# Substitutions in an antibody Fv against a ribosome modulation factor-related protein

A single tryptophan stood out in a loop at the edge of an otherwise helical site on the target, a ribosome modulation factor-related protein from Gammaproteobacteria. The binder was an antibody Fv with a heavy chain (HC) and a light chain (LC). All structures and binding effects described here were computed rather than measured, and may be mistaken.

Target sequence: MNIKEIDQPKWSLETLNKAYRKGYLFGLSGESNTHCPYQSEVIAAAWEAGWMDGTTAATDASRQTAIA

Starting design: VH: QVQLVQSGAEVKKPGSSVKVSCKASGYTFSRQFISWVRQAPGQGLEYLGIIIVYAGAANYNEKFKGRVTITADKSTSTAYMELSSLRSEDTAVYYCARSLLNVGGPIPTLDVWGQGTMVTVSS VL: DVVMTQSPLSLPVTLGQPASISCRSSQSVLGSEGYNDLYWFQQRPGQSPRRLIYEASNRDSGVPDRFSGSGSGTDFTLKISRVEAEDVGVYYCMQEKQLPRTFGQGTKLEIK

Folding the sequences together gives this model.
């Protein structure tokens, strides 16, 4: 079990940010978070964080443009 | 507004351990990466490691591997750094700082810092 | 590890004059998207570090325009066009191209 293993496969912040951006675009477009293309837990987590933020951004943009 | 508030100063004996806390406010804690950096008196900055809070995954500077443990508690929005087998050269101010993933442009890297926690190791 | 080397380590400057700090990395810090993963921090006496410059040349919000960053790859410079009393402190470069993040030794800026 890997709870004691604190030194996971090395990920660069660049790689995590790329995954985050892809997730963000999916969330912004209204796509489901079931479309995550990553199998690595750490990279997939960055993608899902992006998806959540993109979903929030889509909601906020709708609110800001809803009044005319 | 994001703030990182750290626990108070500690005086420790060689061979013991210290655990420093870093509580985040004003922002979604789970989306942050929390890094730990230390500074010995009159010396420069030294990176200890990072935790990706959402994933519960950490990476450590090899220099400290085996002595440092970085964890997070999402329910209290608090990150922790524990350094074991303390030596006098571990006397330093310990800082937490956050990074945040970003869609446009560069990652917000170490853009918010805690106030620092002085850890003194002396016999 | 990427070694970051700053010069000078001590920088006494007359108030109102320019200051220049060099940072050199042992490996390129240019990322795959064309951004340099190079950052500058200021630490005033008794305070936590504060980020000044991100990705080599971009000023953070609230940083005066007398601060500028330049360079690419392995050679970077932080310039202060007209040093003010509030600029006293230690300046660090840092790379984030690869983990572990590494800092330069710091440059202590003082008013002489």
């Amino acid at each position: 079990m890997n709870i004691k293993e604190i030194d996971q496969p090395k990920w660069s912040l660049e790689t995590l940010n790329k995954a985050y951006r892809k997730g963000y675009l999916f969330g912004l477009s209204g796509e489901s978070n079931t479309h995550c293309p990553y199998q690595s837990e750490v990279i997939a987590a960055a993608w899902e964080a992006g998806w959540m933020d993109g979903t929030t951004a889509a909601t906020d943009a709708s609110r800001q443009t809803a009044i005319a | 507004q994001v703030q990182l508030v750290q626990s108070g100063a500690e005086v420790k004996k060689p061979g013991s351990s210290v655990k420093v806390s870093c509580k985040a406010s004003g922002y979604t804690f789970s989306r942050q990466f929390i890094s730990w950096v230390r500074q010995a008196p009159g010396q420069g900055l030294e990176y200890l490691g990072i935790i990706i809070v959402y994933a519960g995954a950490a990476n450590y500077n090899e220099k400290f591997k085996g002595r440092v443990t970085i964890t997070a508690d999402k329910s209290t929005s608090t990150a922790y750094m524990e350094l074991s087998s303390l030596r006098s050269e571990d006397t330093a101010v310990y800082y937490c700082a956050r990074s945040l993933l970003n869609v446009g442009g560069p990652i917000p890297t170490l853009d918010v810092w805690g106030q620092g926690t002085m850890v003194t190791v002396s016999s | 590890d990427v070694v970051m080397t700053q010069s000078p380590l001590s920088l006494p400057v007359t108030l109102g004059q320019p200051a220049s700090i060099s940072c050199r990395s042992s490996q390129s810090v240019l990322g795959s998207e064309g951004y340099n993963d190079l950052y500058w921090f200021q630490q005033r006496p008794g305070q936590s570090p504060r980020r000044l410059i991100y990705e080599a040349s971009n000023r953070d919000s609230g940083v005066p325009d007398r601060f500028s960053g330049s360079g690419s790859g392995t050679d970077f410079t932080l310039k202060i066009s007209r040093v003010e009393a509030e600029d006293v402190g230690v300046y660090y470069c840092m790379q984030e191209k690869q983990l572990p993040r590494t800092f330069g030794q710091g440059t202590k800026l003082e008013i002489k």

Numbering is sequential along each chain. Binder residues carry HC or LC, and unprefixed residues belong to the target. In the starting model, the binder's complementarity-determining regions (CDRs) covered a largely nonpolar surface that included Trp11, Leu13, Leu16 and Tyr20, flanked by the charged Glu14, Lys18, Arg21 and Asp53. Each step was made on the current lead, the best design up to that point, and compared with it.

## HC Gly105→Trp

HC Gly105, in CDR-H3, formed a backbone hydrogen bond to Arg21. Replacing it with tryptophan left the ranking about the same, and the substitution was not kept. The indole lay against Arg21, but the hydrogen bond disappeared and LC Glu33 switched its salt bridge from Arg21 to Lys18. Gains and losses probably cancelled.

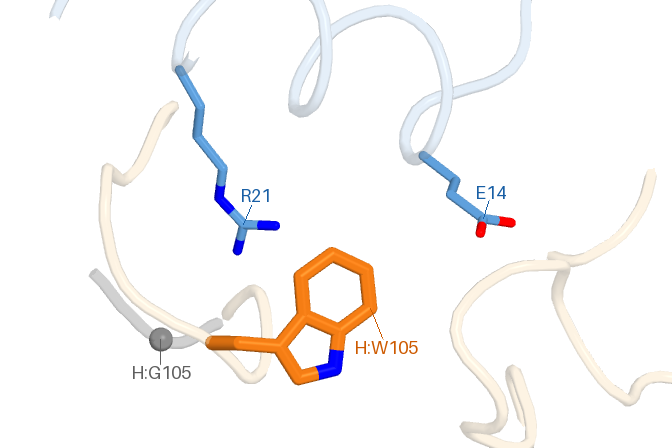
HC Gly105→Trp beside Glu14 and Arg21, with the old residue in gray, the new one in orange and target residues in blue. In every panel, a dashed line is a polar contact in that particular model; the text counts only contacts that most of the models share.

## HC Gly105→Tyr

Tyrosine was then placed at the same glycine, whose backbone bonded to Arg21. This variant scored level with the current lead and was set aside. The ring only grazed Arg21, the hydrogen bond was lost, and LC Glu33 again turned to Lys18. Aromatic bulk apparently offered no net advantage here.

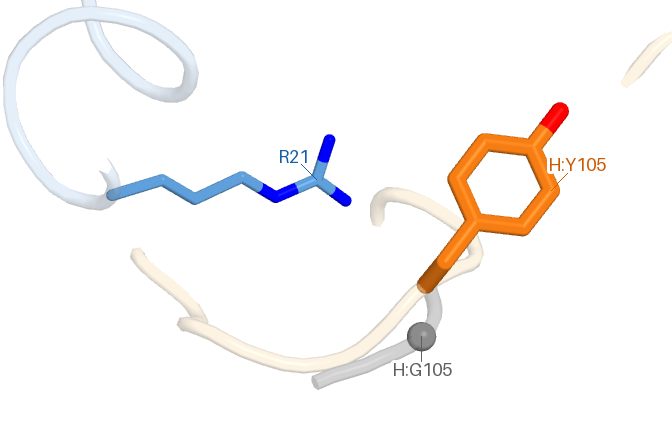
HC Gly105→Tyr beside Arg21.

## LC Ser32→Tyr

In CDR-L1, LC Ser32 hydrogen-bonded to Glu14 and Lys18, and its backbone also bonded to Glu14. Tyrosine made no appreciable predicted difference and was not adopted. It preserved the backbone bond and rested against Glu14, perhaps compensating for the lost side-chain bonds and the lost salt bridge between LC Glu33 and Arg21.

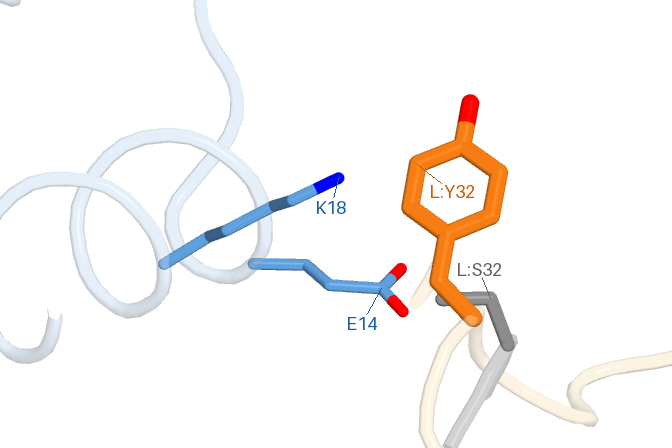
LC Ser32→Tyr with Glu14 and Lys18.

## HC Leu101→Lys + HC Ile107→Thr + LC Ser32→Arg

This step altered two nonpolar CDR-H3 residues along with the serine bonded to Glu14 and Lys18. HC Leu101 had contacted Leu16, Asn17, Tyr20 and Ala46, while HC Ile107 met Leu13 and Asn17. The combination was predicted to weaken binding and was rejected. The new side chains could not be placed reliably, so no contacts explained the result. Burying a lysine charge against a mostly nonpolar patch was a plausible cost, though it was not tested alone.

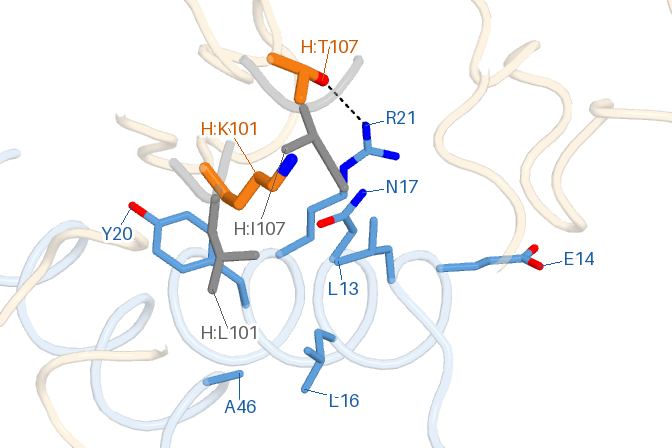
HC Leu101→Lys + HC Ile107→Thr among Leu13, Leu16, Asn17, Tyr20 and Ala46.

## HC Val103→Ile

HC Val103, in CDR-H3, lay against Tyr20 and Tyr24, with its backbone bonded to Arg21. The isoleucine variant ranked alongside the current lead, which stayed in place. Isoleucine made the same contacts, suggesting that its extra carbon added little. Nearby, HC Asn102 gained hydrogen bonds to Asn17 and Arg21, while LC Glu33 lost its salt bridge.

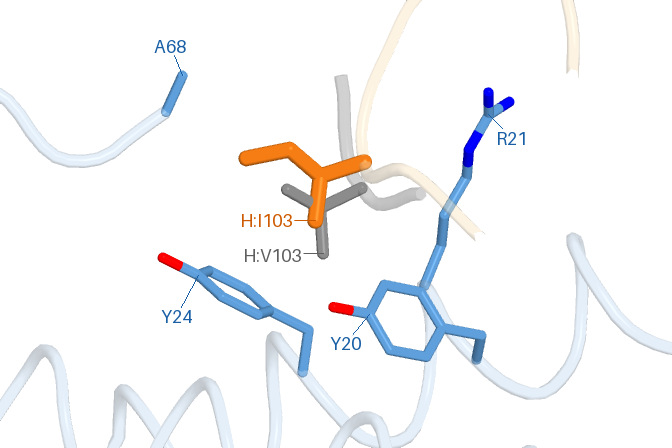
HC Val103→Ile with Tyr20, Arg21 and Tyr24.

## LC Asp37→Leu

LC Asp37, in CDR-L1, held a negative charge close to that of Glu14. With leucine in its place, the design ranked higher and became the current lead. Leucine made only marginal contact with Glu14, so the benefit probably came from removing repulsion between two carboxylates rather than from new packing.

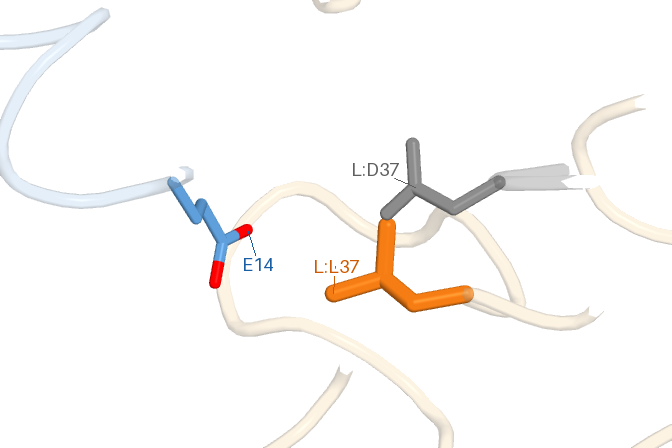
LC Asp37→Leu beside Glu14.

## HC Asn102→Gln

In the new lead, HC Asn102 of CDR-H3 engaged Asn17 through a backbone hydrogen bond. Lengthening it to glutamine was expected neither to help nor to hurt, and asparagine was retained. The bond persisted, as was reasonable for a main-chain interaction.

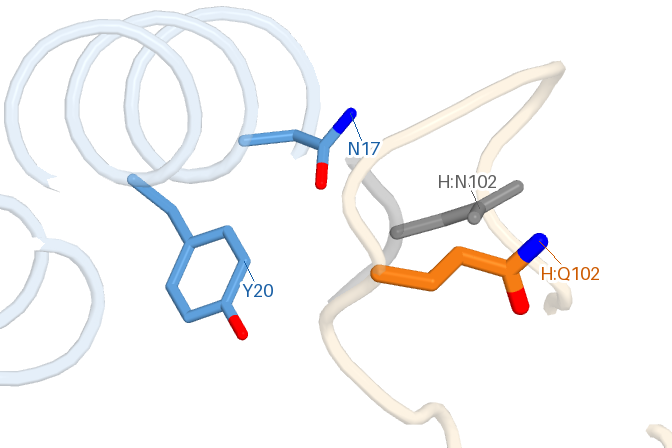
HC Asn102→Gln near Asn17 and Tyr20.

## HC Asn102→Thr

The same asparagine, bonded to Asn17, was next exchanged for the branched threonine. The ranking hardly moved, and the current lead stood. Backbone bonds now reached both Asn17 and Arg21, and LC Glu33 no longer sat near Glu14, but neither change evidently counted for much.

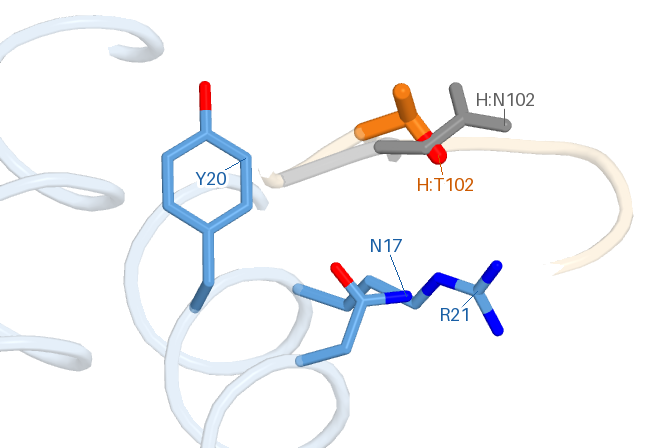
HC Asn102→Thr near Asn17, Tyr20 and Arg21.

## HC Ile52→Thr + HC Thr109→Ala

HC Ile52, in CDR-H2, touched Trp11 and Leu16, whereas HC Thr109, in CDR-H3, had no consistent target contact. The double substitution scored above the current lead and was carried forward. HC Thr52 kept only the Trp11 contact, HC Ala109 remained off the target, and HC Ile50 came to rest against Trp11. These contacts did not clearly account for the gain, and neither substitution could be credited alone.

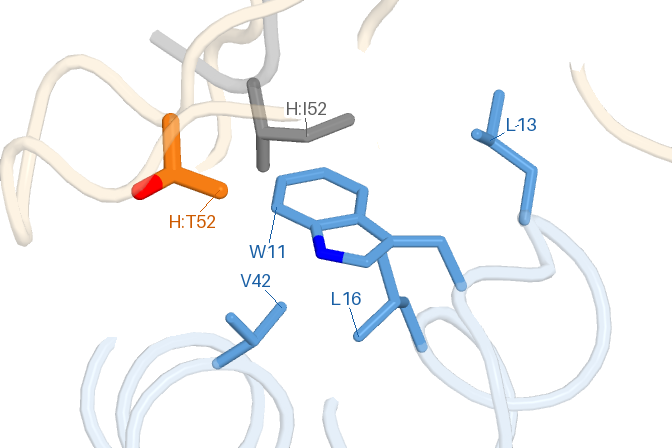
HC Ile52→Thr with Trp11, Leu13, Leu16 and Val42.

## HC Thr52→Phe

The newly introduced HC Thr52, which leaned on Trp11, was changed to phenylalanine. This was predicted to strengthen binding, and the variant became the current lead. The ring gave up Trp11 for Ala45 and Ala46. Alanines leave a shallow nonpolar surface on a helix, and phenylalanine probably covered a patch that neither threonine nor isoleucine had reached.

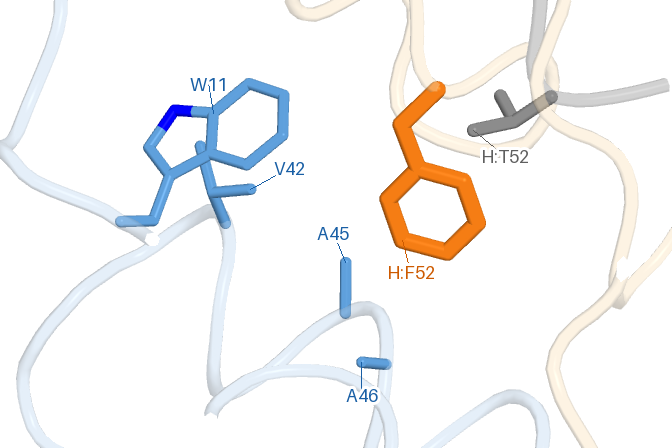
HC Thr52→Phe with Trp11, Val42, Ala45 and Ala46.

## LC Ser32→Thr

LC Ser32, then bonded to Glu14 through both backbone and side chain, was replaced by threonine. The result ranked about equally and was not retained. Threonine kept both bonds and added one to Lys18, so the two hydroxyl residues appeared interchangeable.

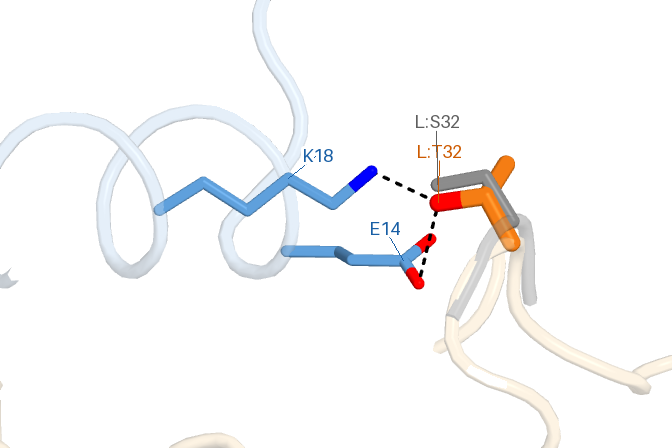
LC Ser32→Thr with Glu14 and Lys18.

## HC Asn102→Ser

At this stage HC Asn102 made backbone bonds to Asn17 and Arg21. Shortening it to serine left predicted binding essentially unchanged, and the current lead was kept. Both bonds survived. Together with glutamine and threonine, this suggested that the position contributed mainly through its backbone.

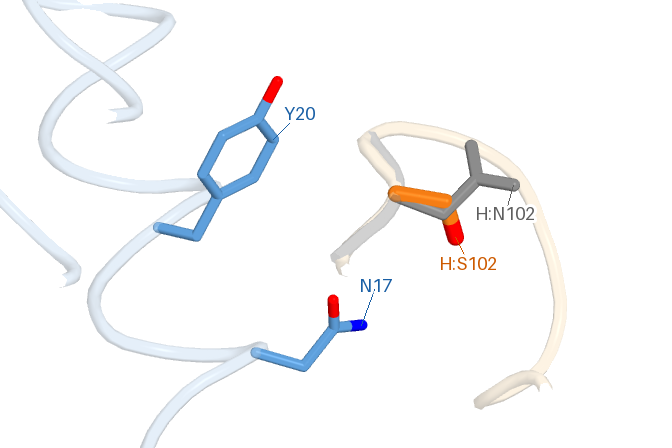
HC Asn102→Ser near Asn17 and Tyr20.

## LC Glu96→Ser

LC Glu96, in CDR-L3, pressed an acidic side chain against Leu13. The serine variant ranked better and took over as the current lead. Serine scarcely reached Leu13. Elsewhere, HC Ala57 gained contact with Trp11 and HC Gly105 gained a backbone bond to Asn17, while HC Ile50 drew back from Trp11 and Leu13, and LC Glu33 from Glu14. Removing a carboxylate from a nonpolar surface probably spared the cost of stripping away its water, although the other shifts may have contributed.

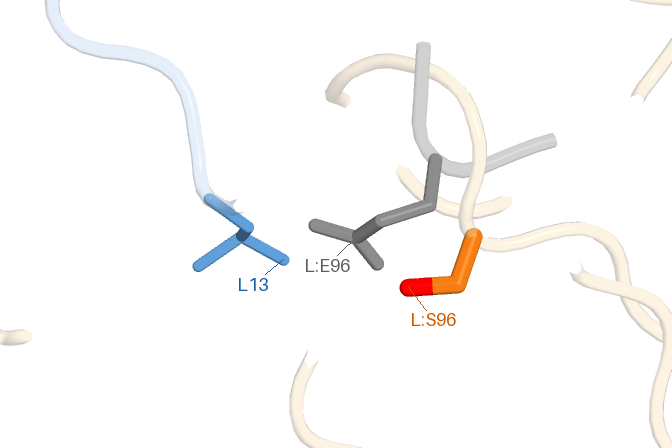
LC Glu96→Ser beside Leu13.

## HC Ser30→Gly + HC Val103→Gly + HC Gly105→Val

Before this step, HC Ser30 of CDR-H1 touched Ala49, HC Val103 lay on Tyr20 and Tyr24, and HC Gly105 bonded to Asn17. The triple variant scored below the current lead and was discarded. HC Gly103 and HC Val105 both made backbone bonds to Asn17, but the two new glycines supplied none of the former packing, and HC Ala57 left Trp11. Lost packing and greater loop flexibility were likely causes, though the individual effects were not separated.

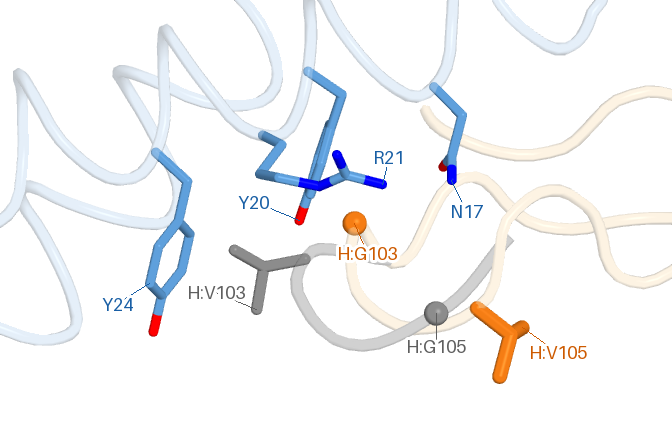
HC Val103→Gly + HC Gly105→Val with Asn17, Tyr20, Arg21 and Tyr24.

## HC Ile50→Leu

HC Ile50, in CDR-H2, by then only skimmed Trp11 and Leu13. Its isomer leucine ranked much the same and was passed over. Leucine settled against Trp11 as HC Ala57 lost that contact, apparently an even trade.

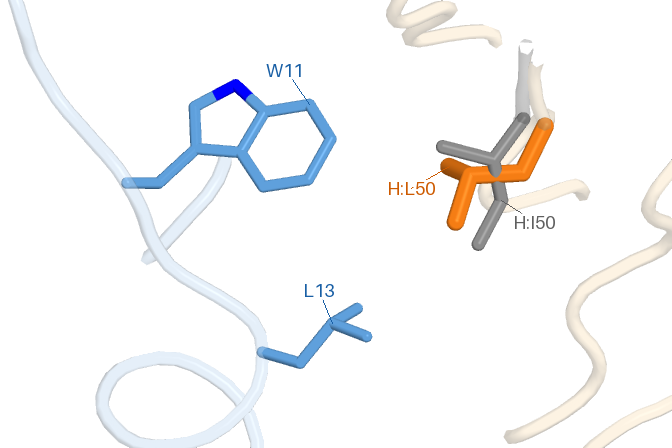
HC Ile50→Leu with Trp11 and Leu13.

## HC Arg31→His + HC Ala57→Met + HC Asn102→Trp

This step changed one residue in each HC CDR. HC Arg31 had lain against Tyr20 and formed a salt bridge with Asp53, HC Ala57 had touched Trp11 and Val42, and HC Asn102 had bonded to Asn17. The set was expected to hurt binding and was dropped. Histidine contacted Ala49 and Asp53, with a hydrogen bond replacing the salt bridge. Methionine met Glu41 and Val42 but not Trp11, and tryptophan preserved the backbone bond. The lost charge pair or the added bulk may have outweighed new contacts from HC Tyr54 to Glu48 and Ala49.

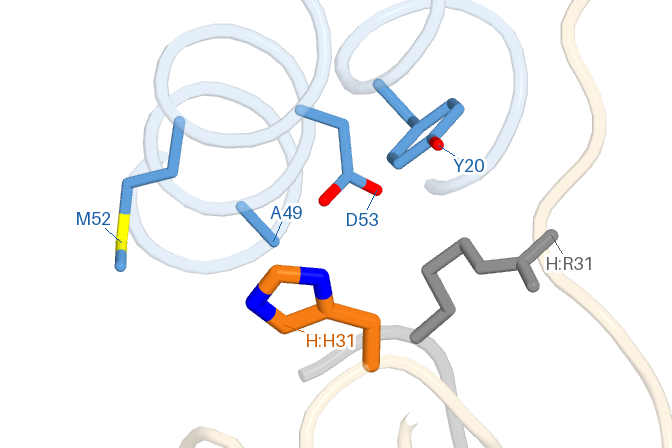
HC Arg31→His with Tyr20, Ala49, Met52 and Asp53.

## LC Arg101→Ala

LC Arg101, in CDR-L3, made only glancing contact with Leu13. Truncation to alanine was predicted to be roughly neutral and was not carried forward. Alanine had no lasting target contact, and shifts elsewhere were mixed: HC Ile50 regained Leu13, for example, while HC Ala57 lost Trp11. The arginine seemed peripheral to the interface.

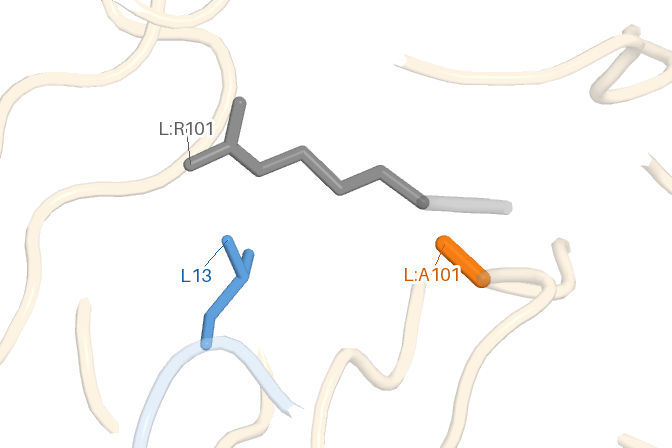
LC Arg101→Ala beside Leu13.

## HC Leu101→Tyr + HC Pro108→Tyr + LC Gly31→Glu

HC Leu101 sat against Leu16, Asn17 and Tyr20, while HC Pro108 in CDR-H3 and LC Gly31 in CDR-L1 merely brushed Leu13 and Glu14, respectively. The three substitutions together ranked higher and were kept. HC Tyr101 retained the leucine's contacts and also reached Ala46, whereas HC Tyr108 made no stable contact. HC Arg31 moved from Tyr20 to Ala49 and Met52, and HC Tyr54 gained a hydrogen bond to Glu48. Less favorably, LC Glu31 brought a negative charge near Glu14, LC Ser32 lost its backbone bond to that residue, and LC Glu33 came off Lys18. Fuller HC packing may have outweighed these costs, but no substitution was isolated.

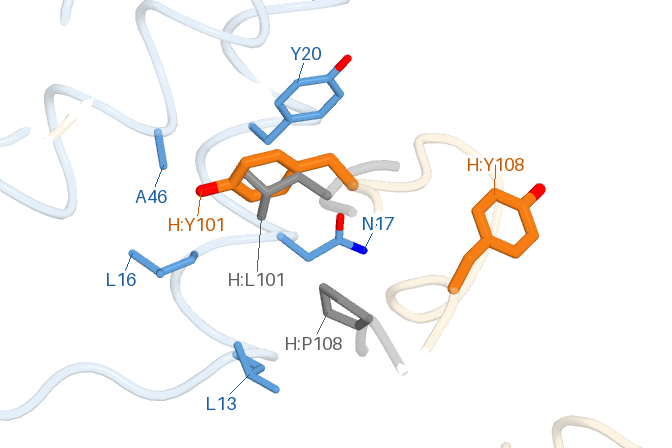
HC Leu101→Tyr + HC Pro108→Tyr among Leu13, Leu16, Asn17, Tyr20 and Ala46.

## The combined substitutions

That variant was the best of the series. It ranked far above the starting design, and its interface was modelled with confidence. Relative to the start, it carried HC Ile52→Phe + HC Leu101→Tyr + HC Pro108→Tyr + HC Thr109→Ala + LC Gly31→Glu + LC Asp37→Leu + LC Glu96→Ser.

Final design: VH: QVQLVQSGAEVKKPGSSVKVSCKASGYTFSRQFISWVRQAPGQGLEYLGIIFVYAGAANYNEKFKGRVTITADKSTSTAYMELSSLRSEDTAVYYCARSLYNVGGPIYALDVWGQGTMVTVSS VL: DVVMTQSPLSLPVTLGQPASISCRSSQSVLESEGYNLLYWFQQRPGQSPRRLIYEASNRDSGVPDRFSGSGSGTDFTLKISRVEAEDVGVYYCMQSKQLPRTFGQGTKLEIK

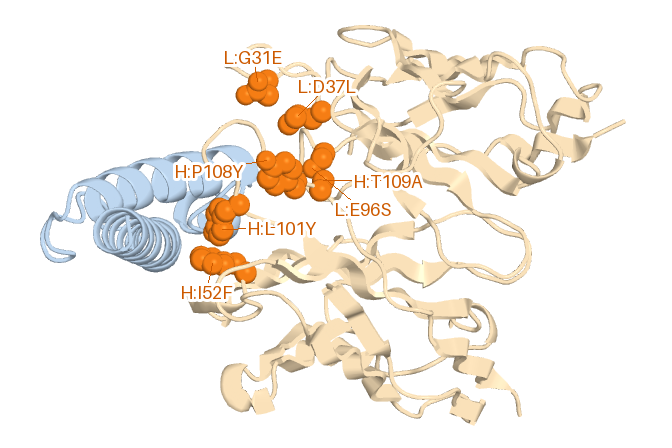
The final complex, with the target in pale blue, the binder in pale orange and side chains that differ from the start as orange spheres.

## What the predictions favored

The predictions favored nonpolar and aromatic side chains across the center of the site. HC Phe33 and HC Ile107 covered Leu13, HC Phe52 lay on Ala45 and Ala46, and HC Tyr54 extended to Glu48 and Met52. HC Tyr101 spanned Leu16, Tyr20 and Ala46, while either valine or isoleucine at HC 103 suited Tyr20 and Tyr24. Trp11 was held by HC Ala57, HC Asn59 and LC Leu99.

Around this center, HC Arg31 paired with Asp53, LC Glu33 paired with Arg21, and LC Ser32 bonded to Glu14 and Lys18. The CDR-H3 backbone engaged Asn17 and Arg21, and single substitutions at HC 102 and HC 105 brought no predicted gain.

The clearest preferences, each isolated by a single substitution, were for phenylalanine over threonine at HC 52 and for uncharged residues over acids at LC 37 and LC 96. Carboxylates beside Glu14 or against Leu13 therefore seemed best avoided, although LC Glu31 was tolerated within a favorable combination. On the weaker evidence of combined substitutions, the predictions also disfavored placing a charge at HC 101, removing the side chain at HC 103, and giving up the salt bridge to Asp53.